Nanobody mutations against a Caudoviricetes coil-containing protein

The target is a coil-containing protein from an unclassified member of the Caudoviricetes, the tailed phages, and may be just one domain of it.

Target sequence: MSKDYKITTNIPHFNLTRFSGGISKGVCLNITKYVSYYESHGLRLTYKEVLQLKESMINFLRNNKGSEEACYQLEKGFTLETKHVKTLITDLHIYLNDPIHK

Starting nanobody: QVKLQQSGGGLVQPGGSLRLSCAASESISSIDTLGWYRQAPGNQRELVATISRDGRIDYADSVKGRFTISRDNAKNTVYLQMNNLEPGDTAVYYCNLEEWESRKWYVFYWGQGTQVTVSS

Modelled complex:
Amino acid sequence: MSKDYKITTNIPHFNLTRFSGGISKGVCLNITKYVSYYESHGLRLTYKEVLQLKESMINFLRNNKGSEEACYQLEKGFTLETKHVKTLITDLHIYLNDPIHK
Amino acid sequence: QVKLQQSGGGLVQPGGSLRLSCAASESISSIDTLGWYRQAPGNQRELVATISRDGRIDYADSVKGRFTISRDNAKNTVYLQMNNLEPGDTAVYYCNLEEWESRKWYVFYWGQGTQVTVSS
């Protein structure tokens, strides 16, 4: 549960990592924005939860496509700018298509 | 907010030993996972060792048999004993406490980092 493998992302203050291993396969969305030097937060998402997040973000883009200032609301008050939502969707798509899920 | 204070690093010759300490500002007896990570320049932070609440211990393959993680709950301190050090062990070492708020939300608390340099 404490082991991480990183997936590189170009989103400021966010990192994607994936767990290796059988039954607990998932991805960690590490959130570094709004944290102290000594504390970081994140979400561990199962494969199904990554699909749900991707779908939610796609719906966000569809519903707000005229606004570059709109922000996607993550849980616990963390937000993601519209321009970075597209980047995250791409990174999650890469994760979802990784052969490790076989 | 948990604060972690590290000590014990330094410069050592190959084959030498160091003991790293990490004192927590709060009780560690209920912490889900305690660990040590390291980061060499230009690399991402990598796992070295963990010890779970139930006592399960895990090591990176590169340090097995040379490093030992331990905890002292009475002192709120986690240790890393590093023996037979190699130049490839040179890095900044970070202690880490992992708390799970729910099945999917986690908080990692990190120490300030301790430089370990292994050179002849």
């Amino acid at each position: 549960m404490s082991k991480d493998y990183k997936i590189t992302t170009n989103i400021p203050h966010f990192n994607l990592t994936r767990f290796s291993g059988g039954i607990s396969k998932g991805v960690c969305l590490n959130i570094t924005k709004y944290v102290s030097y000594y504390e970081s937060h994140g979400l561990r998402l199962t494969y199904k939860e990554v699909l749900q997040l991707k779908e939610s973000m796609i719906n966000f883009l569809r519903n707000n496509k005229g606004s570059e200032e709109a922000c996607y609301q993550l849980e616990k008050g963390f937000t993601l700018e519209t321009k970075h939502v597209k980047t995250l969707i791409t990174d999650l798509h890469i994760y979802l298509n990784d052969p490790i899920h076989k | 907010q948990v604060k972690l204070q590290q000590s014990g690093g330094g410069l050592v010759q190959p084959g030498g030993s160091l003991r790293l300490s990490c004192a927590a500002s709060e009780s560690i007896s209920s912490i889900d996972t305690l660990g040590w990570y390291r980061q060499a320049p230009g690399n991402q932070r990598e796992l070295v060792a963990t010890i779970s609440r139930d006592g399960r211990i895990d090591y990176a393959d590169s340090v097995k048999g040379r490093f030992t993680i331990s905890r002292d709950n009475a002192k709120n301190t986690v240790y890393l004993q590093m023996n037979n050090l190699e130049p490839g062990d040179t890095a900044v070492y970070y202690c880490n406490l992992e708390e799970w708020e729910s099945r999917k939300w986690y908080v990692f608390y990190w120490g300030q980092g301790t430089q370990v340099t292994v050179s002849s």

The site centres on the target strand from E39 to L45, with E49, E75, K76 and F78 nearby. The nanobody's CDR3 runs along this strand, pairing with it through backbone hydrogen bonds. Numbering is sequential along each chain, without an antibody scheme.

All structures and binding outcomes here are computed, and none is measured. Each trial mutates the reference, the best design so far. Mutated residues are the nanobody's, and the residues they contact are the target's.

1. What does W105→F do, given that this CDR3 tryptophan packs against I31, G42, L43, E75, K76 and F78 and hydrogen-bonds to E75? It is predicted to strengthen binding, and the variant becomes the reference. Phenylalanine loses the hydrogen bond and rests on H41, L43 and K76. The smaller ring may fit more comfortably beside the strand, despite touching less.

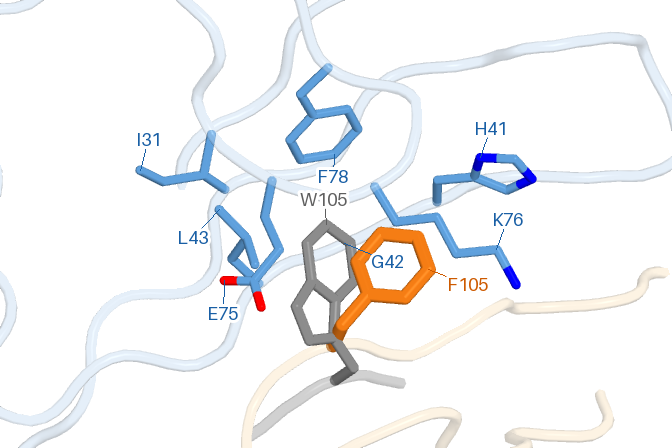
W105→F near target I31, H41, L43, E75, K76 and F78, with the old side chain gray, the new one orange and target residues blue. The close-ups each come from a single predicted structure, whose polar contacts are dashed; only those that persist from model to model count as bonds in the text.

2. W100 lies against R44, and F105 against H41, L43 and K76. How does W100→M/F105→H fare? Predicted affinity is about the same, so the reference stays. M100 has no lasting contact, while H105 hydrogen-bonds to H41 and packs against H41, L43 and E75. Either both mutations are tolerated or their effects cancel.

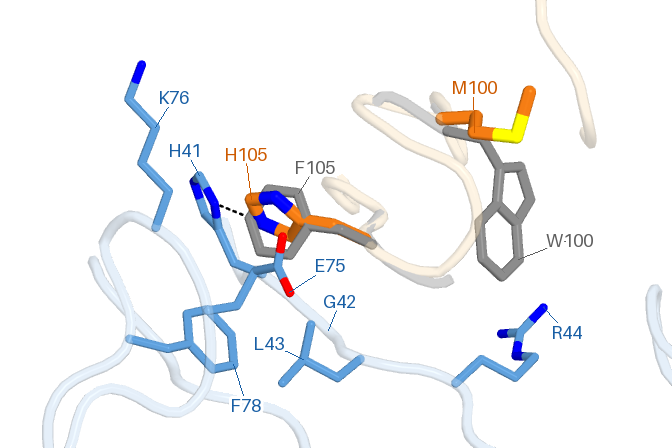
W100→M/F105→H with target H41, L43, R44 and E75.

3. What follows from Y59→R/F105→Y, where Y59 in CDR2 only grazes M1 and F105 meets H41, L43 and K76? The model sees no real change in binding, and the reference is kept. R59 remains peripheral. Y105 preserves the ring's packing and adds a hydrogen bond to H41, with no evident benefit.

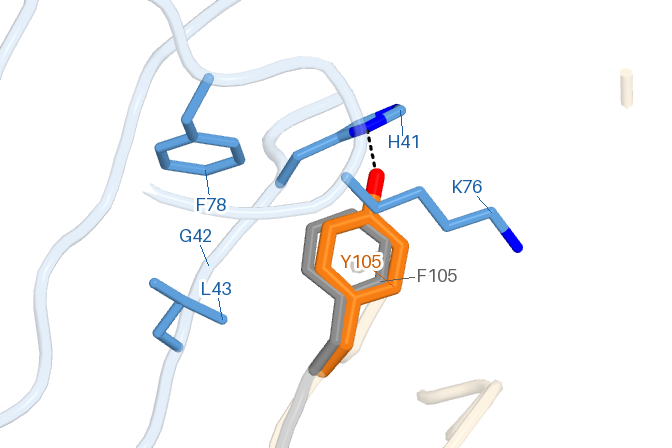
F105→Y beside target H41, L43 and K76.

4. R56 in CDR2 brushes I23, while K104 pairs with the backbone of R44 and forms a salt bridge with E75. What comes of R56→M/K104→D? The variant is far less likely to bind, by the model, and is dropped. It has no reliable placement on the target. Aspartate near the acidic E75 and E49 could be repelled, though M56 may contribute.

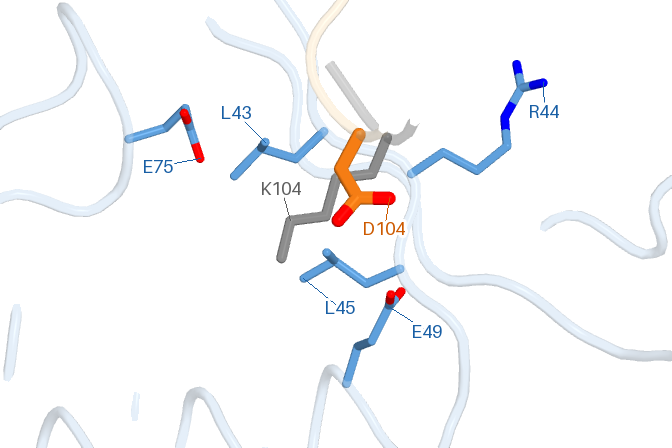
K104→D near target R44, E49 and E75.

5. How does F105→P affect the position that packs against H41, L43 and K76? Predicted affinity falls steeply, and the reference stands. No dependable complex emerges. Proline removes the aromatic ring and restricts the backbone, probably distorting CDR3 between residues 104 and 106, both of which pair with the target strand.

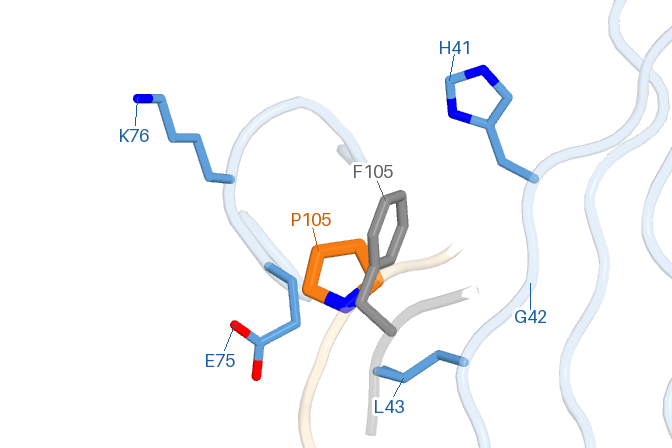
F105→P beside target H41, L43 and K76.

6. With R56 just reaching I23 and F105 resting on H41, L43 and K76, what does R56→S/F105→W do? It is predicted to weaken binding and is set aside. The model cannot place this variant with confidence. The result agrees with trial 1's preference for phenylalanine over tryptophan, but the share due to S56 is unknown.

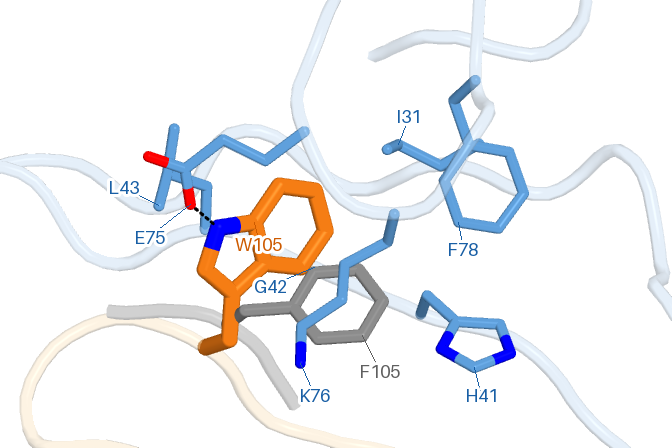
F105→W among target I31, H41, L43, E75, K76 and F78.

7. V107 packs against E39 and H41, so what is the effect of V107→A? This variant is predicted to bind worse, and valine stays. Alanine touches only H41, and the nanobody's F108 and W110 lose contacts with S40. Valine's branched side chain probably both covers the surface and favors an extended backbone.

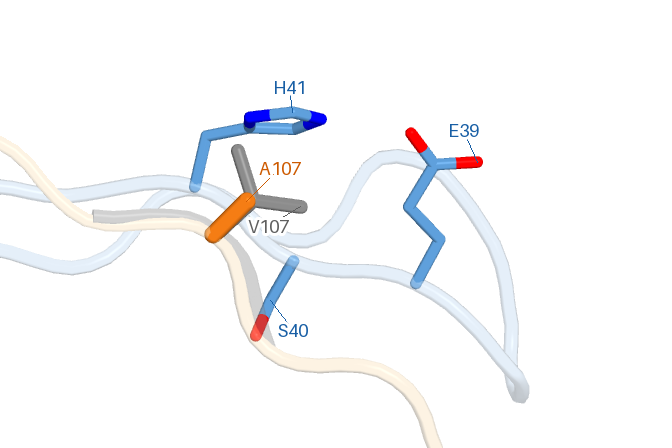
V107→A beside target E39, S40 and H41.

8. K104 bonds to the backbone of R44 and the charge of E75, and V107 covers E39 and H41. What happens with K104→R/V107→I? Predicted affinity rises, and both mutations enter the reference. R104 keeps the lysine's contacts, adds a salt bridge to E49 and packs against L45, while I107 keeps the valine's partners. Arginine's broad charged group may suit the paired glutamates, but neither mutation is tested alone.

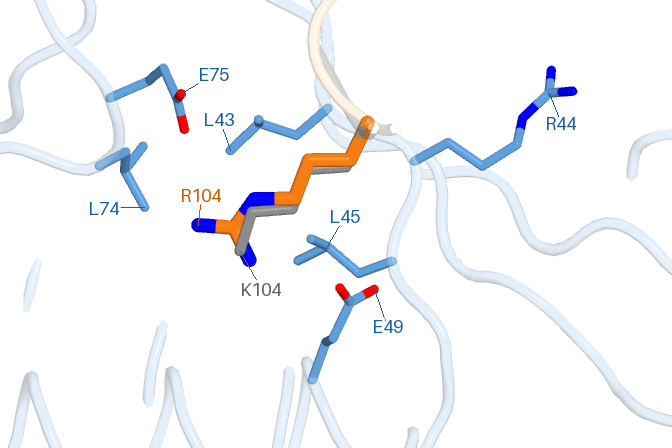
K104→R with target R44, L45, E49 and E75.

9. In this reference D58 of CDR2 scarcely meets M1, and R103 forms a salt bridge with E49. Where does D58→W/R103→H lead? Predicted binding holds about level, so neither mutation is kept. W58 stays at the margin, and H103 hydrogen-bonds to E49. A polar contact there can apparently stand in for the salt bridge.

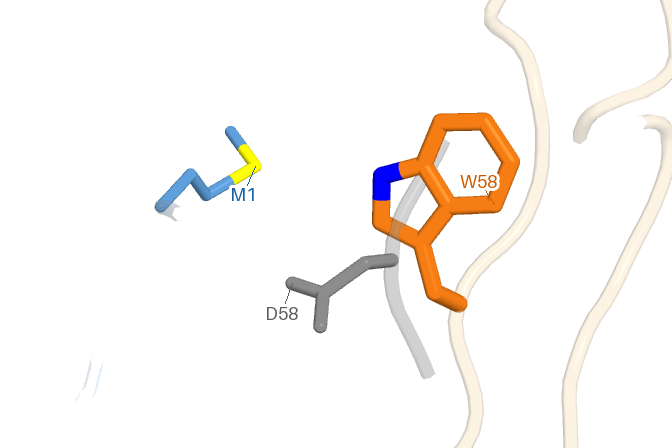
D58→W near target M1.

10. What does Y106→F change, when the tyrosine packs against T32, G42 and L43 and pairs with the backbone of G42? Predicted affinity hardly moves, and the reference is retained. F106 keeps those contacts and also reaches N30 and R44, while the nanobody's R104 loses its bridge to E49. The hydroxyl appears dispensable.

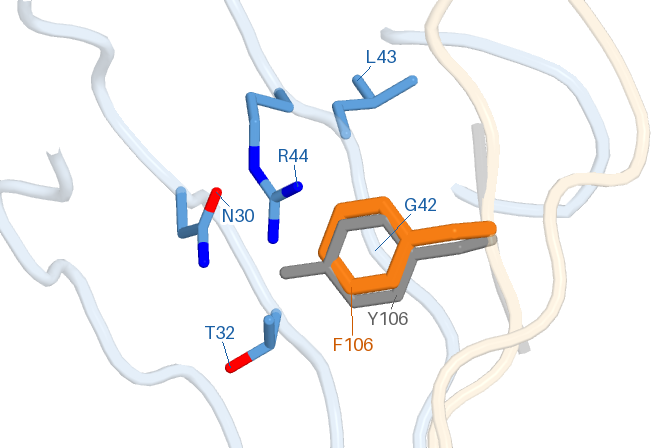
Y106→F among target N30, T32, G42, L43 and R44.

11. Y59 lies at the fringe by M1, and Y106 meets G42 through both ring and backbone. How does Y59→K/Y106→P fare? It is predicted to diminish binding sharply and is discarded. The model finds no convincing arrangement. Proline is the likelier cause, since it lacks both the ring and the backbone NH used in strand pairing, and position 59 accepts a positive charge in trial 3.

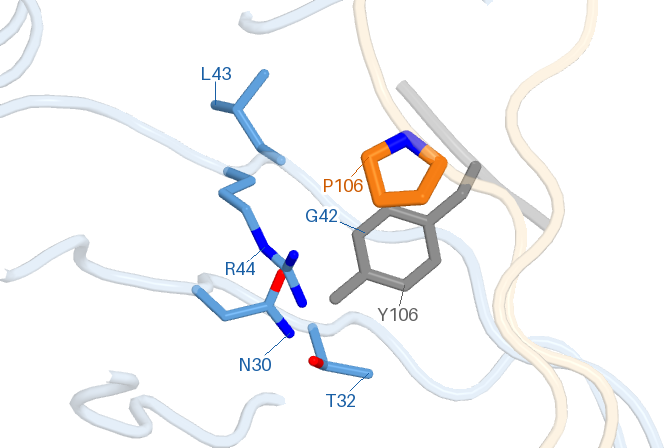
Y106→P with target T32, G42 and L43.

12. R104 contacts R44, L45, E49 and E75, while F108 packs against S40 and pairs with its backbone. What results from R104→S/F108→W? The variant is about as likely to bind, by the model, and the reference stays. S104 keeps only the backbone bond to R44, W108 keeps both kinds of contact with S40, and the nanobody's E98 gains a salt bridge to R44. The bridges from 104 thus seem replaceable, at least in this combination.

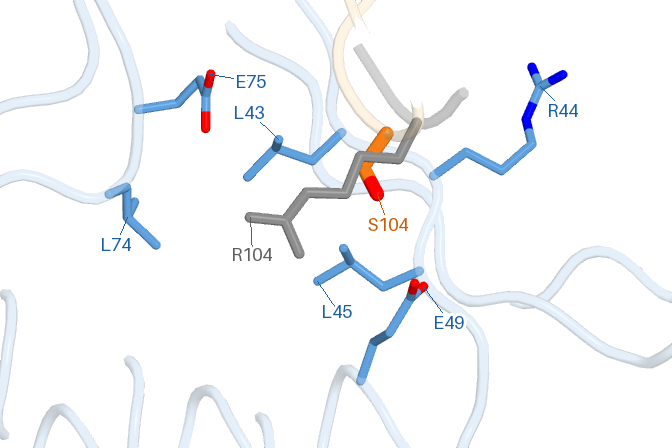
R104→S near target R44, L45, E49 and E75.

13. What about R103→W/I107→L, which alters the partner of E49 and the residue lying over E39 and H41? Predicted affinity falls a long way, and the pair is rejected. No trustworthy complex is obtained. Tryptophan may be too bulky beside E49, or leucine, which branches farther from the backbone, may support the strand less well.

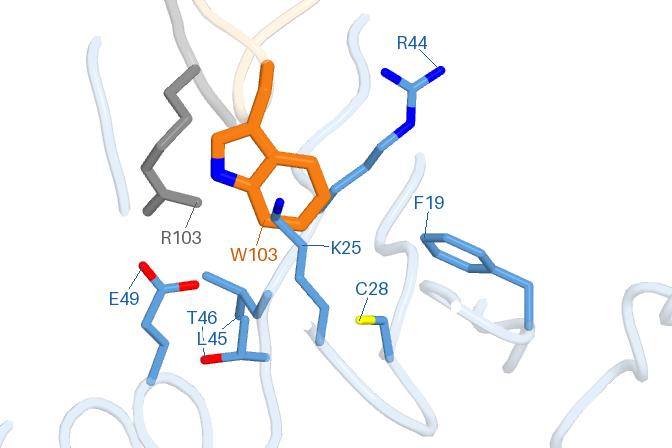
R103→W near target R44, L45 and E49.

14. R104 bridges E49 and E75, and F105 now packs against H41, G42, L43, E75 and F78. What does R104→N/F105→P do? The variant is predicted to bind far worse, leaving the reference in place. Its position on the target is uncertain. Proline alone has a similar effect in trial 5, so it could account for this without N104.

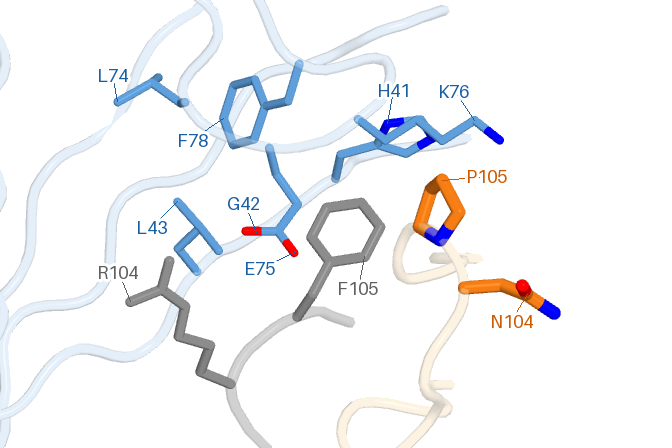
R104→N/F105→P laid onto the earlier design's pose, with target H41, L43, E75 and F78.

15. With R103 paired to E49 and F105 in the patch around H41, L43, E75 and F78, how does R103→K/F105→L turn out? It is predicted to weaken binding greatly and is not kept. K103 makes no stable contact, and L105 touches only L43 and F78. Losing the hold on E49, thinning the packing at 105, or both could explain it.

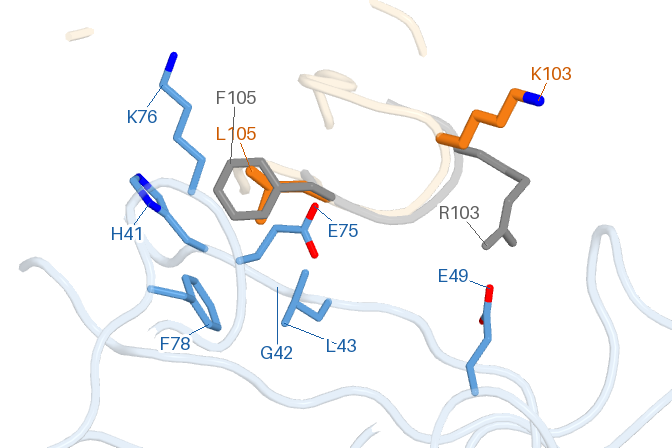
R103→K/F105→L with target L43, E49, E75 and F78.

16. F105 occupies that same patch, and Y109 only skims Y38 and E39. What follows from F105→R/Y109→E? Binding is much less likely, by the model, so the reference holds. The variant has no well-defined placement. Burying arginine's charge against L43 and F78 may be costly, though E109 cannot be ruled out.

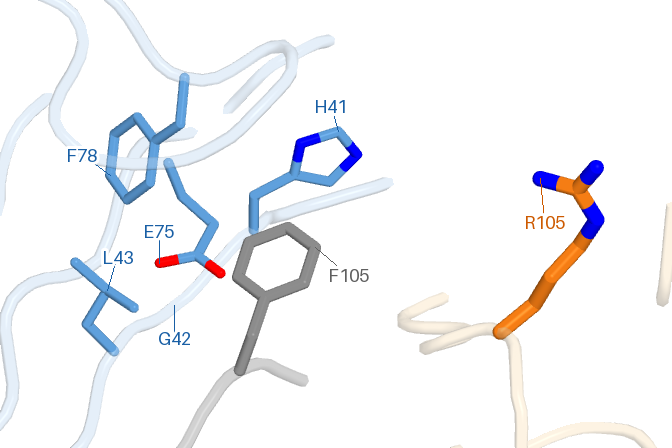
F105→R laid onto the earlier design's pose, with target H41, L43, E75 and F78.

17. What is the effect of F108→Q/Y109→D, where F108 packs and pairs with S40 and Y109 makes glancing contact with Y38 and E39? The pair is predicted to boost binding and joins the reference. Q108 keeps the backbone pairing and adds a hydrogen bond to S40, suggesting that a polar side chain suits this serine. D109 sits near the like-charged E39, so its contacts explain no gain, and neither mutation is isolated.

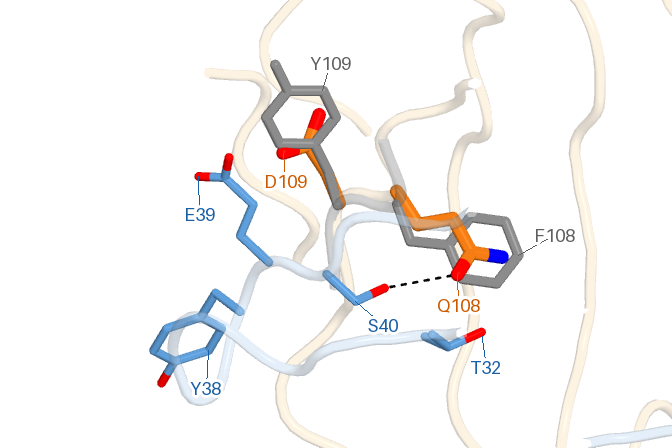
F108→Q/Y109→D beside target Y38, E39 and S40.

18. W100 rests on R44, and D109 lies close to E39. How does W100→Y/D109→T compare? Predicted affinity is essentially unchanged, and the reference remains. Y100 hydrogen-bonds to R44, the nanobody's E98 forms a salt bridge with it, and T109 just grazes Y38. Removing the like-charge pairing brings no net gain here, so it may cost little.

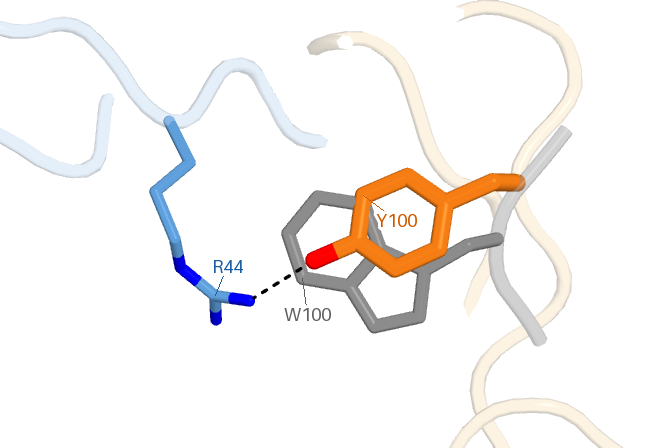
W100→Y beside target R44.

19. F105 packs against H41, L43, E75 and F78, and Y106 against G42 and L43. What comes of F105→M/Y106→F? The variant is predicted to bind better and becomes the reference. M105 lies on E75 and F78, while F106 keeps its pairing with G42 and adds N30 and R44. Elsewhere, the nanobody's Q44 gains hydrogen bonds to the backbone of T9 and F14, and its T50 meets F19. Flexible methionine may let the nanobody settle differently, but Y106→F is neutral only on an earlier reference, so the credit is uncertain.

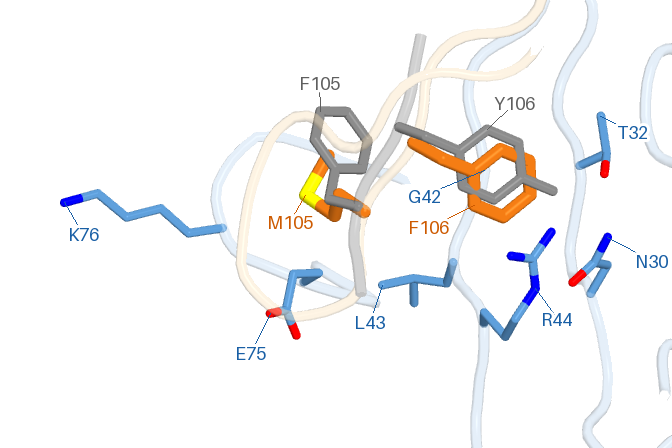
F105→M/Y106→F with target N30, G42, L43, R44 and E75.

The design from trial 19 is the best overall and is predicted to bind far better than the start, with a confidently modelled interface. It carries K104→R/W105→M/Y106→F/V107→I/F108→Q/Y109→D.

Final nanobody: QVKLQQSGGGLVQPGGSLRLSCAASESISSIDTLGWYRQAPGNQRELVATISRDGRIDYADSVKGRFTISRDNAKNTVYLQMNNLEPGDTAVYYCNLEEWESRRMFIQDWGQGTQVTVSS

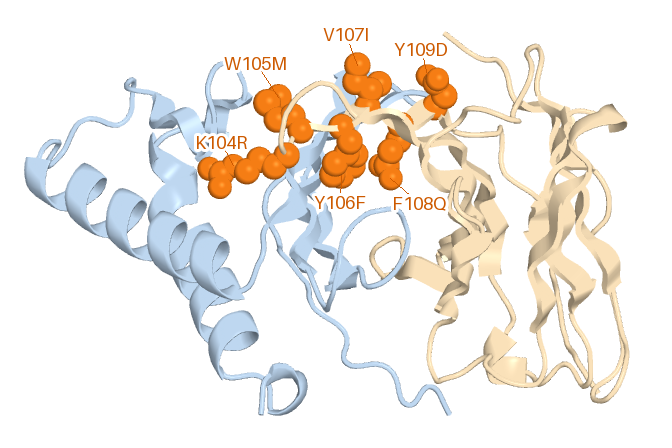
The whole final complex, with the target pale blue, the nanobody pale orange and side chains that differ from the start as orange spheres.

The predictions favor a binder that extends the target's sheet, with nanobody positions 104, 106, 108 and 110 pairing with the backbone of target R44, G42, S40 and Y38. On that scaffold they favor methionine or phenylalanine at 105, toward target E75 and F78, an aromatic ring at 106 over G42 and L43, and valine or isoleucine at 107 against H41. Arginine at 103 and 104 suits the target's E49 and E75, although histidine at 103 and serine at 104 are each tolerated in one combination. Glutamine at 108 suits target S40, while nanobody positions 58, 59, 100 and 109 appear more permissive.

The predictions argue against proline within the paired strand, tryptophan at 105 and alanine at 107. With less certainty, because each comes with a second mutation, they also disfavor aspartate at 104, arginine or leucine at 105, tryptophan or lysine at 103, and leucine at 107.